Engineer: The target is a blue (type 1) copper domain-containing protein from Nonlabens.

Target sequence: MKNLVVVLIAFLGFYGVQAQDKMRKHSDEMTQKVAHVQLDQIKGEFVQKQITLKPGTYIFDVSNKNVGHEVGFVLVKKGADISNPKNHIQTAYVTQTVKTGETQQSNPTKLEAGEYVYFCPLNPTSTDNTILVE

Starting minibinder: SIESNIIQILIMFIIYLMQKAKERGYSEEERAEIVEKAVRLFEEIREATSERERRRARRRLRRFLEERGLDADELMEFLDDV

Modelled complex:
Amino acid sequence: MKNLVVVLIAFLGFYGVQAQDKMRKHSDEMTQKVAHVQLDQIKGEFVQKQITLKPGTYIFDVSNKNVGHEVGFVLVKKGADISNPKNHIQTAYVTQTVKTGETQQSNPTKLEAGEYVYFCPLNPTSTDNTILVE
Amino acid sequence: SIESNIIQILIMFIIYLMQKAKERGYSEEERAEIVEKAVRLFEEIREATSERERRRARRRLRRFLEERGLDADELMEFLDDV
């Protein structure tokens, strides 16, 4: 248990930060517009339940609509084991926790065709929050 | 970077906390209440303005877990860097 925790923390922190900086630079050079996806949390759920997107790069705008404490955001491919952090799409994490009344953004996240699930462990939500990319 | 690491730590802490609570037989509603209280106690650790206040906040979270049989030693290891 201890060794797993230490390895996961170091691996996730290092990998996520470095990869995101490089992608941001390339997006600027291509002058490509990045679309935003609005995700509002109330106590126990996301307001948006089922989202359909085209393949592309997105920033998730995560809002805390008076949940009562800070919240976050996790995105996985449908069917993935959420307890394995390697399955979390790291760029989709918000860059800081979302305090009451705030909105925080993910890093740009490239989504390919397929089905995804989103949830927030800090505000336990149902598993029918889906993004279909087609 | 430091903020990104903290949110990842908190997410994993809460995921594992939920697993422990489920194993202990807490209902879905009880698990949600446990998570809500745990997140608020974690906020107290992050908002502490002195080392003494931080240590006190960490002890409150540890006690909260111990009282509920949630493997406090194991779970608090996620927060060693917090």

Analyst: All structures and outcomes here are computed predictions, and none comes from measurement.

Engineer: What does I11A+Y16H+R46V do to the binder?

Analyst: It is strongly disfavored by the calculation. In the parent, Ile11 rests on the target's Val74, Tyr93 and Pro121, Tyr16 grazes its Ser83, and Arg46 forms a salt bridge with its Glu70. The variant has no reliable docking. Lost bulk and charge could both matter.

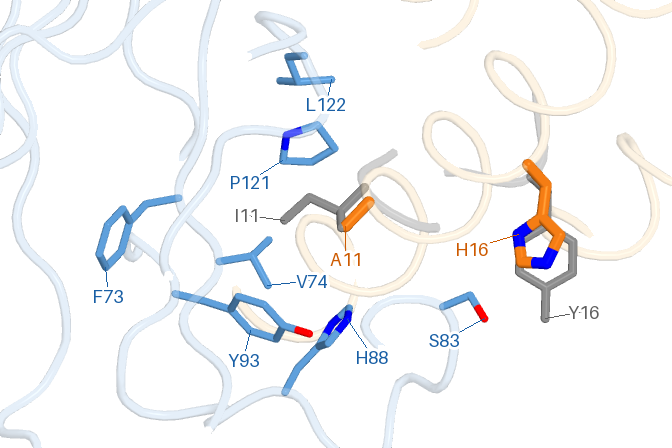
I11A and Y16H near the target's Val74, Ser83 and Tyr93, with old side chains gray, new ones orange and target residues blue. Dashes in these pictures mark polar contacts in a single prediction; the discussion ignores those that don't recur across predictions.

Engineer: What about E36D, in the second helix?

Analyst: It outperforms in silico and becomes the parent. Like glutamate, Asp36 pairs with the target's Lys43 and touches its His69, but it also hydrogen-bonds to that histidine. The shorter side chain seems to place the carboxylate within reach of both.

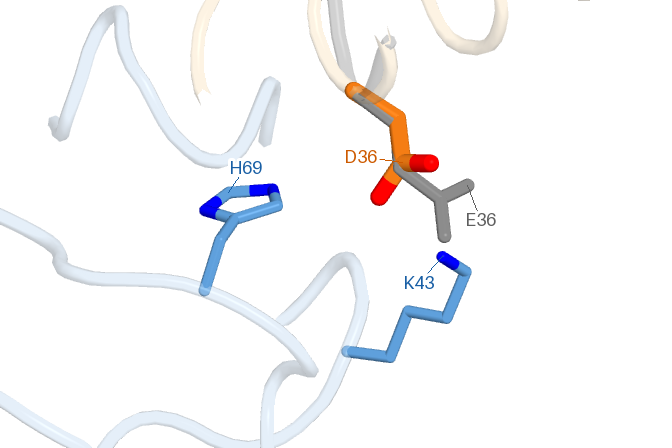
E36D with the target's Lys43 and His69.

Engineer: And Q19Y+D36Y+V39K?

Analyst: The predicted effect is strongly negative, with no dependable binding mode. Gln19 is peripheral, but the variant removes Asp36's charge and puts lysine where Val39 lies against the target's His69 and Leu122. Either might be costly.

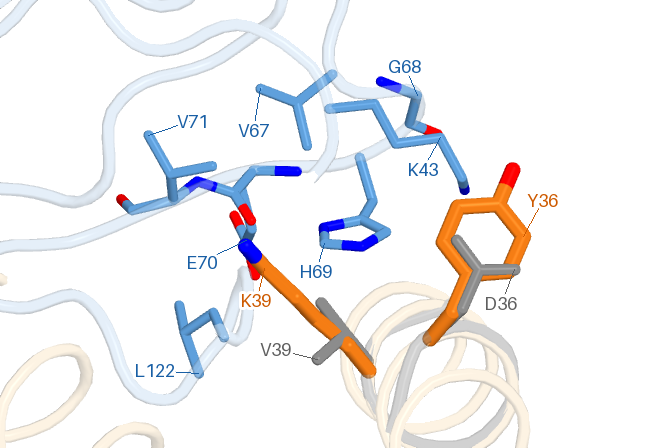
V39K and D36Y, overlaid on the parent's pose, near the target's Lys43, His69 and Leu122.

Engineer: How does I11A+M12E+M18F fare in the first helix?

Analyst: It underperforms badly in silico, and its placement becomes uncertain. The parent's Ile11 meets the target's Val74 and Tyr93, while Met12 and Met18 cover the target's Pro85 and Pro124. Shrinking, charging and stiffening these nonpolar side chains together leaves no single culprit.

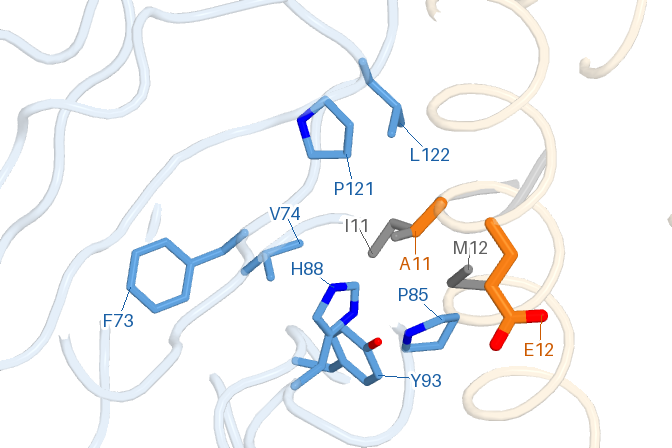
I11A and M12E near the target's Val74, Pro85 and Tyr93.

Engineer: What happens with L10G+I15W+A32V?

Analyst: That is predicted to be highly deleterious, and no convincing complex emerges. Glycine removes Leu10's contact with the target's Leu122 and may loosen the helix. Tryptophan could crowd the target's Ser83 and Pro121, where Ile15 fits. Ala32 only brushes the target's Pro124.

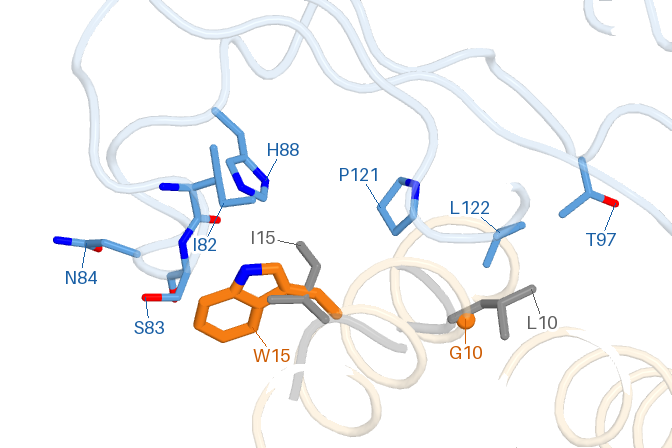
I15W and L10G, overlaid on the parent's pose, near the target's Ser83, Pro121 and Leu122.

Engineer: Take M18Q alone.

Analyst: The calculation disfavors it. Gln18 gives up methionine's packing against the target's Pro124 for a hydrogen bond to the target backbone at Pro121. Although the binder's Ile11 and Ala32 gain contacts, nonpolar cover here appears more valuable.

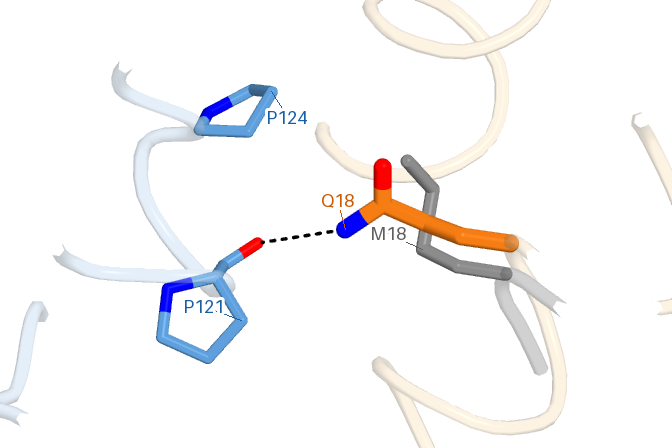
M18Q with the target's Pro121 and Pro124.

Engineer: Does shortening another acid, with E43D, help?

Analyst: The predicted effect is negative, and large. The binder's Glu43 hydrogen-bonds to the backbone of the target's Glu70, despite their like charges. Asp43 stays near that acid but loses the bond, probably keeping the repulsion without the compensation.

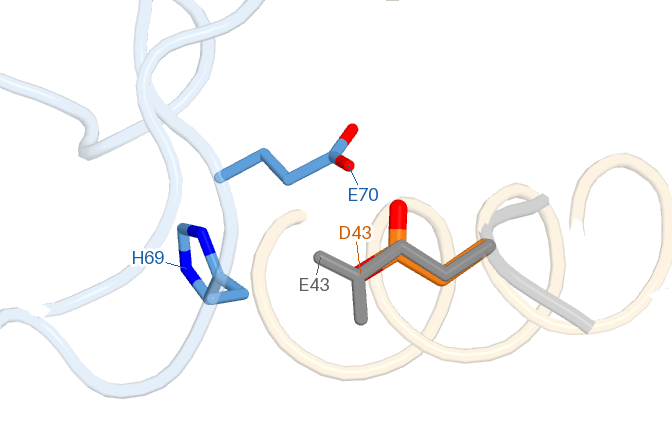
E43D with the target's His69 and Glu70.

Engineer: What of Q8R+V35T+D36E?

Analyst: It underperforms by a wide margin in silico. Arg8 still touches the target's Tyr93, and Thr35 its Leu122 and Pro124, though now with a hydroxyl beside nonpolar groups. Glu36 forfeits the hydrogen bond to the target's His69, and the binder's Met18 leaves Pro124. Only the glutamate is known to fare worse by itself.

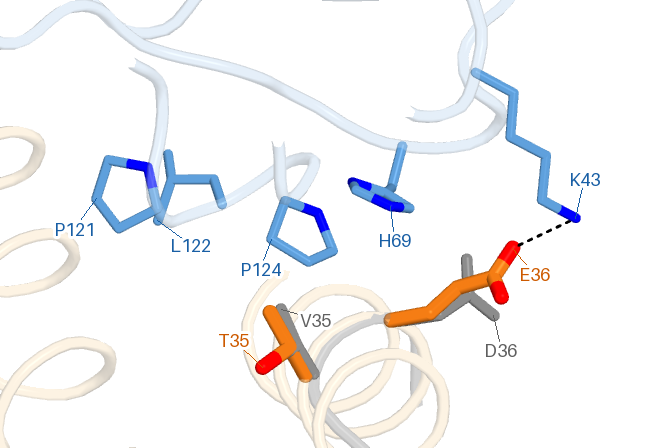
V35T and D36E near the target's Lys43, His69, Leu122 and Pro124.

Engineer: And E3P+I7V+F78Y?

Analyst: The calculation favors it, so all three carry forward. Pro3, in the opening loop, meets the target's Tyr93, whereas Glu3 has no lasting contact. Ile7 touches the target's Val94 and Thr97; Val7 touches Tyr93, Gln96 and Thr97. Neither Phe78 nor Tyr78 engages the target steadily. The binder's tip may sit better, but credit cannot be divided.

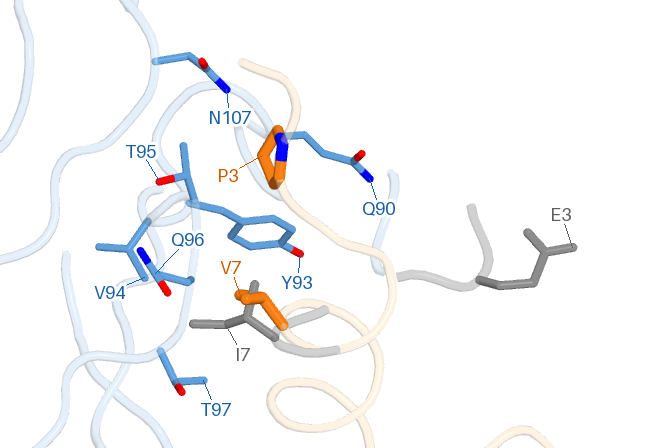
I7V and E3P near the target's Tyr93, Val94, Gln96 and Thr97.

Engineer: What if E43Y removes that acid?

Analyst: It is predicted to be strongly deleterious. Tyr43 still lies against the target's Glu70 and ends the charge clash, but loses the backbone hydrogen bond and the contact with the target's His69. As with aspartate, the missing bond is a plausible cause.

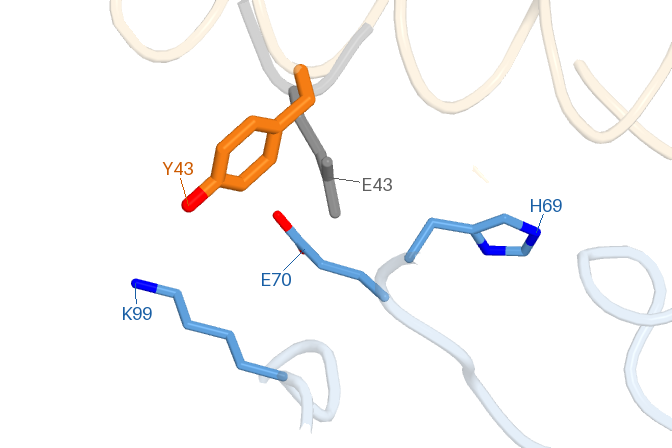
E43Y with the target's His69, Glu70 and Lys99.

Engineer: How about V35W?

Analyst: The calculation heavily disfavors it. Val35 nestles against the target's Leu122 and Pro124, while the tryptophan variant finds no trustworthy position. There is probably too little room for the rings.

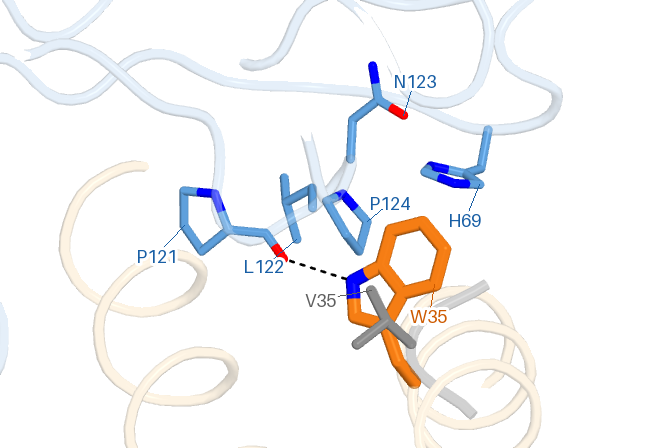
V35W near the target's Leu122 and Pro124.

Engineer: What does the isomer swap I14L do?

Analyst: It underperforms in silico. Leu14 keeps the contacts with the target's Pro121 and Leu122, and the binder's Ile15 gains the target's Phe119. However, Asp36 loses its salt bridge to the target's Lys43, perhaps because the altered branching shifts the binder.

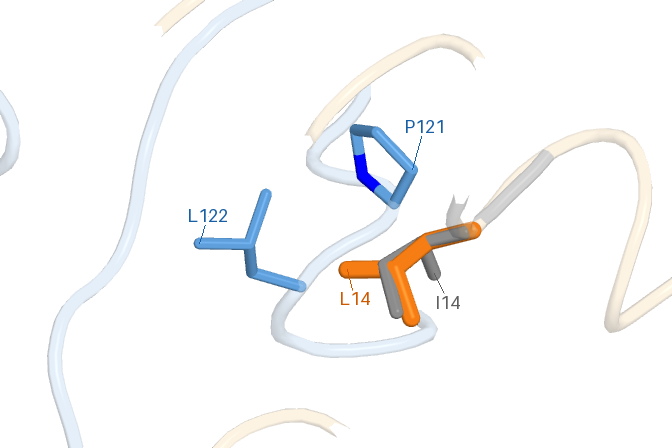
I14L with the target's Pro121 and Leu122.

Engineer: And the same swap at I11L?

Analyst: Here the predicted effect is sharply negative. The parent's Ile11 touches the target's Val74, and Leu11 adds Tyr93, Pro121 and Leu122. The binder's Tyr16 loses its hydrogen bond to the target's Ser83 backbone, while Gln19 gains one to that serine. These contacts do not explain so large a drop.

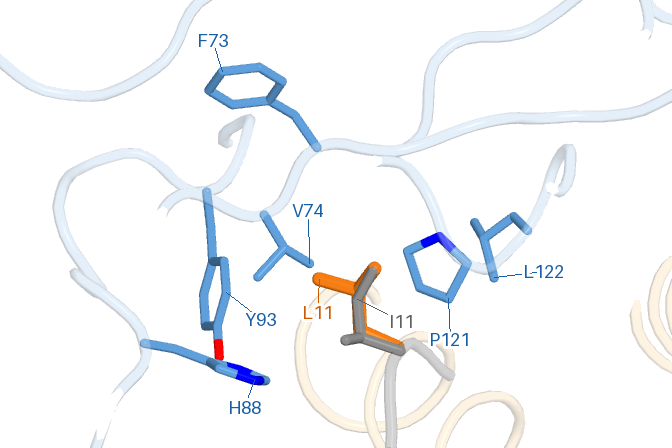
I11L near the target's Val74, Tyr93, Pro121 and Leu122.

Engineer: What about M12Q?

Analyst: It is predicted to be neutral, and the parent stays. Gln12 keeps methionine's contact with the target's Pro85 but not Ser83. The binder's Tyr16 loses its hydrogen bond, and its Arg40 meets the target's His69. This position apparently tolerates an uncharged polar group.

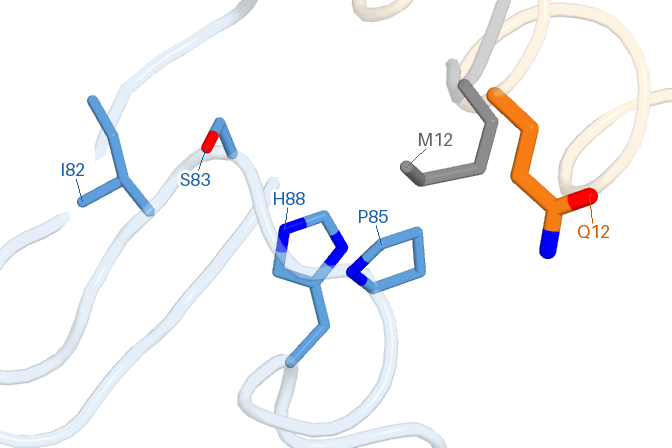
M12Q with the target's Ser83 and Pro85.

Engineer: And Q19S?

Analyst: It performs about equally in silico and is not adopted. Gln19 only skims the target's Ser83, and Ser19 makes no persistent contact, so there seems little to lose.

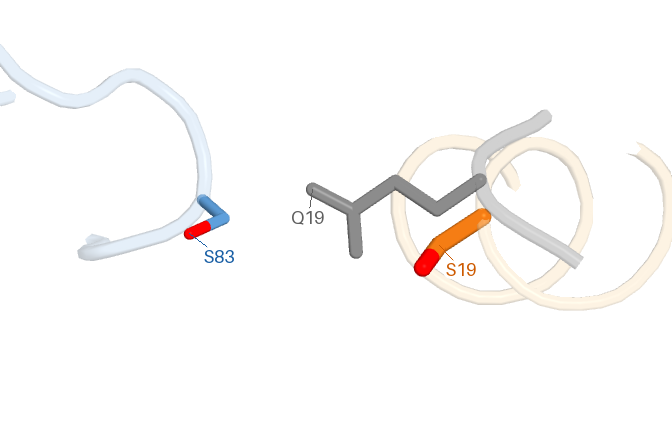
Q19S with the target's Ser83.

Engineer: How does S1T+I11L+D36Y compare?

Analyst: It is strongly disfavored by the calculation. Thr1 loses Ser1's backbone hydrogen bond to the target's Asn107, and Leu11, already unfavorable alone, again spreads its contacts. Tyr36 leans on the target's Lys43, Gly68 and His69, without aspartate's salt bridge or hydrogen bond.

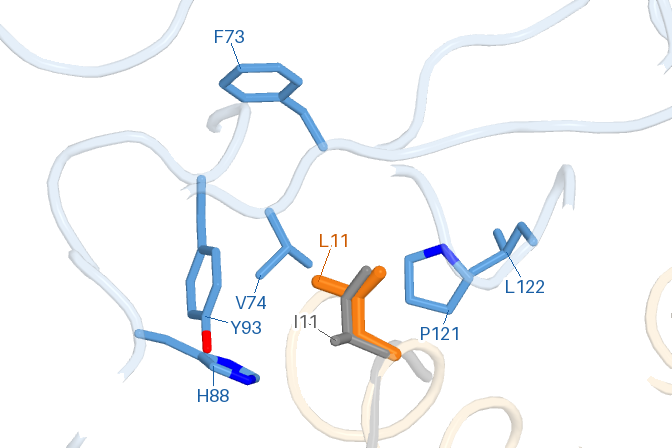
I11L among the target's Val74, Tyr93, Pro121 and Leu122.

Engineer: What does R46K do?

Analyst: The predicted effect is positive, and it becomes the parent. Lys46 retains the salt bridge to the target's Glu70 and the hydrogen bond to its Thr97, but unlike arginine, its charge stays clear of the target's Lys99. Reduced repulsion may outweigh the contact that the binder's Glu43 loses with the target's His69.

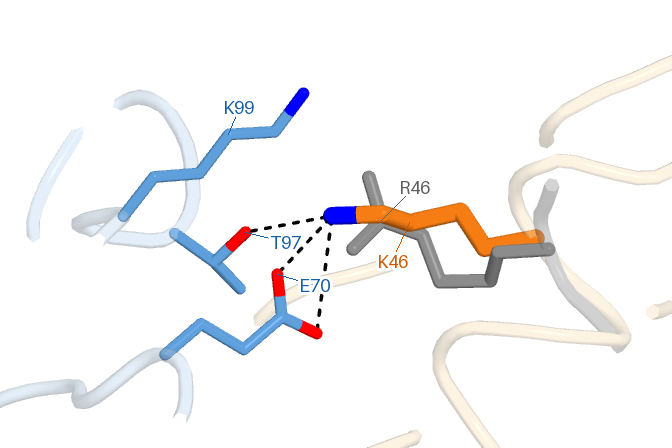
R46K with the target's Glu70, Thr97 and Lys99.

Engineer: Which design is best overall?

Analyst: The one carrying E3P+I7V+E36D+R46K+F78Y. It far outperforms the start in silico, with a confidently predicted interface.

Its sequence: SIPSNIVQILIMFIIYLMQKAKERGYSEEERAEIVDKAVRLFEEIKEATSERERRRARRRLRRFLEERGLDADELMEYLDDV

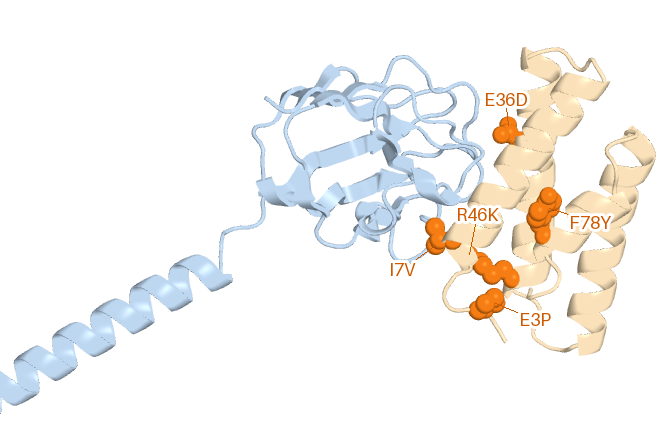
The whole final complex, with the target pale blue, the binder pale orange and side chains that differ from the start as orange spheres.

Engineer: What does this target want from a binder?

Analyst: The predictions favor closely fitted nonpolar side chains over the target's Val74, Tyr93, Pro121, Leu122 and Pro124. The binder supplies Leu10, Ile11, Ile14, Ile15 and Met18 from its first helix, and Val35 and Val39 from its second. Beside that patch, they favor a short acid at binder position 36 for the target's Lys43 and His69, glutamate at 43 to reach the target's Glu70 backbone, and lysine at 46 for Glu70 and Thr97. The binder's Pro3 and Val7 are supported only jointly with Tyr78, while positions 12 and 19 allow some polar variation.

The calculations argue against leucine at binder positions 11 or 14, glutamine at 18, a bulky ring at 35, and shortening or replacing the acid at 43, even when the change brings new contacts.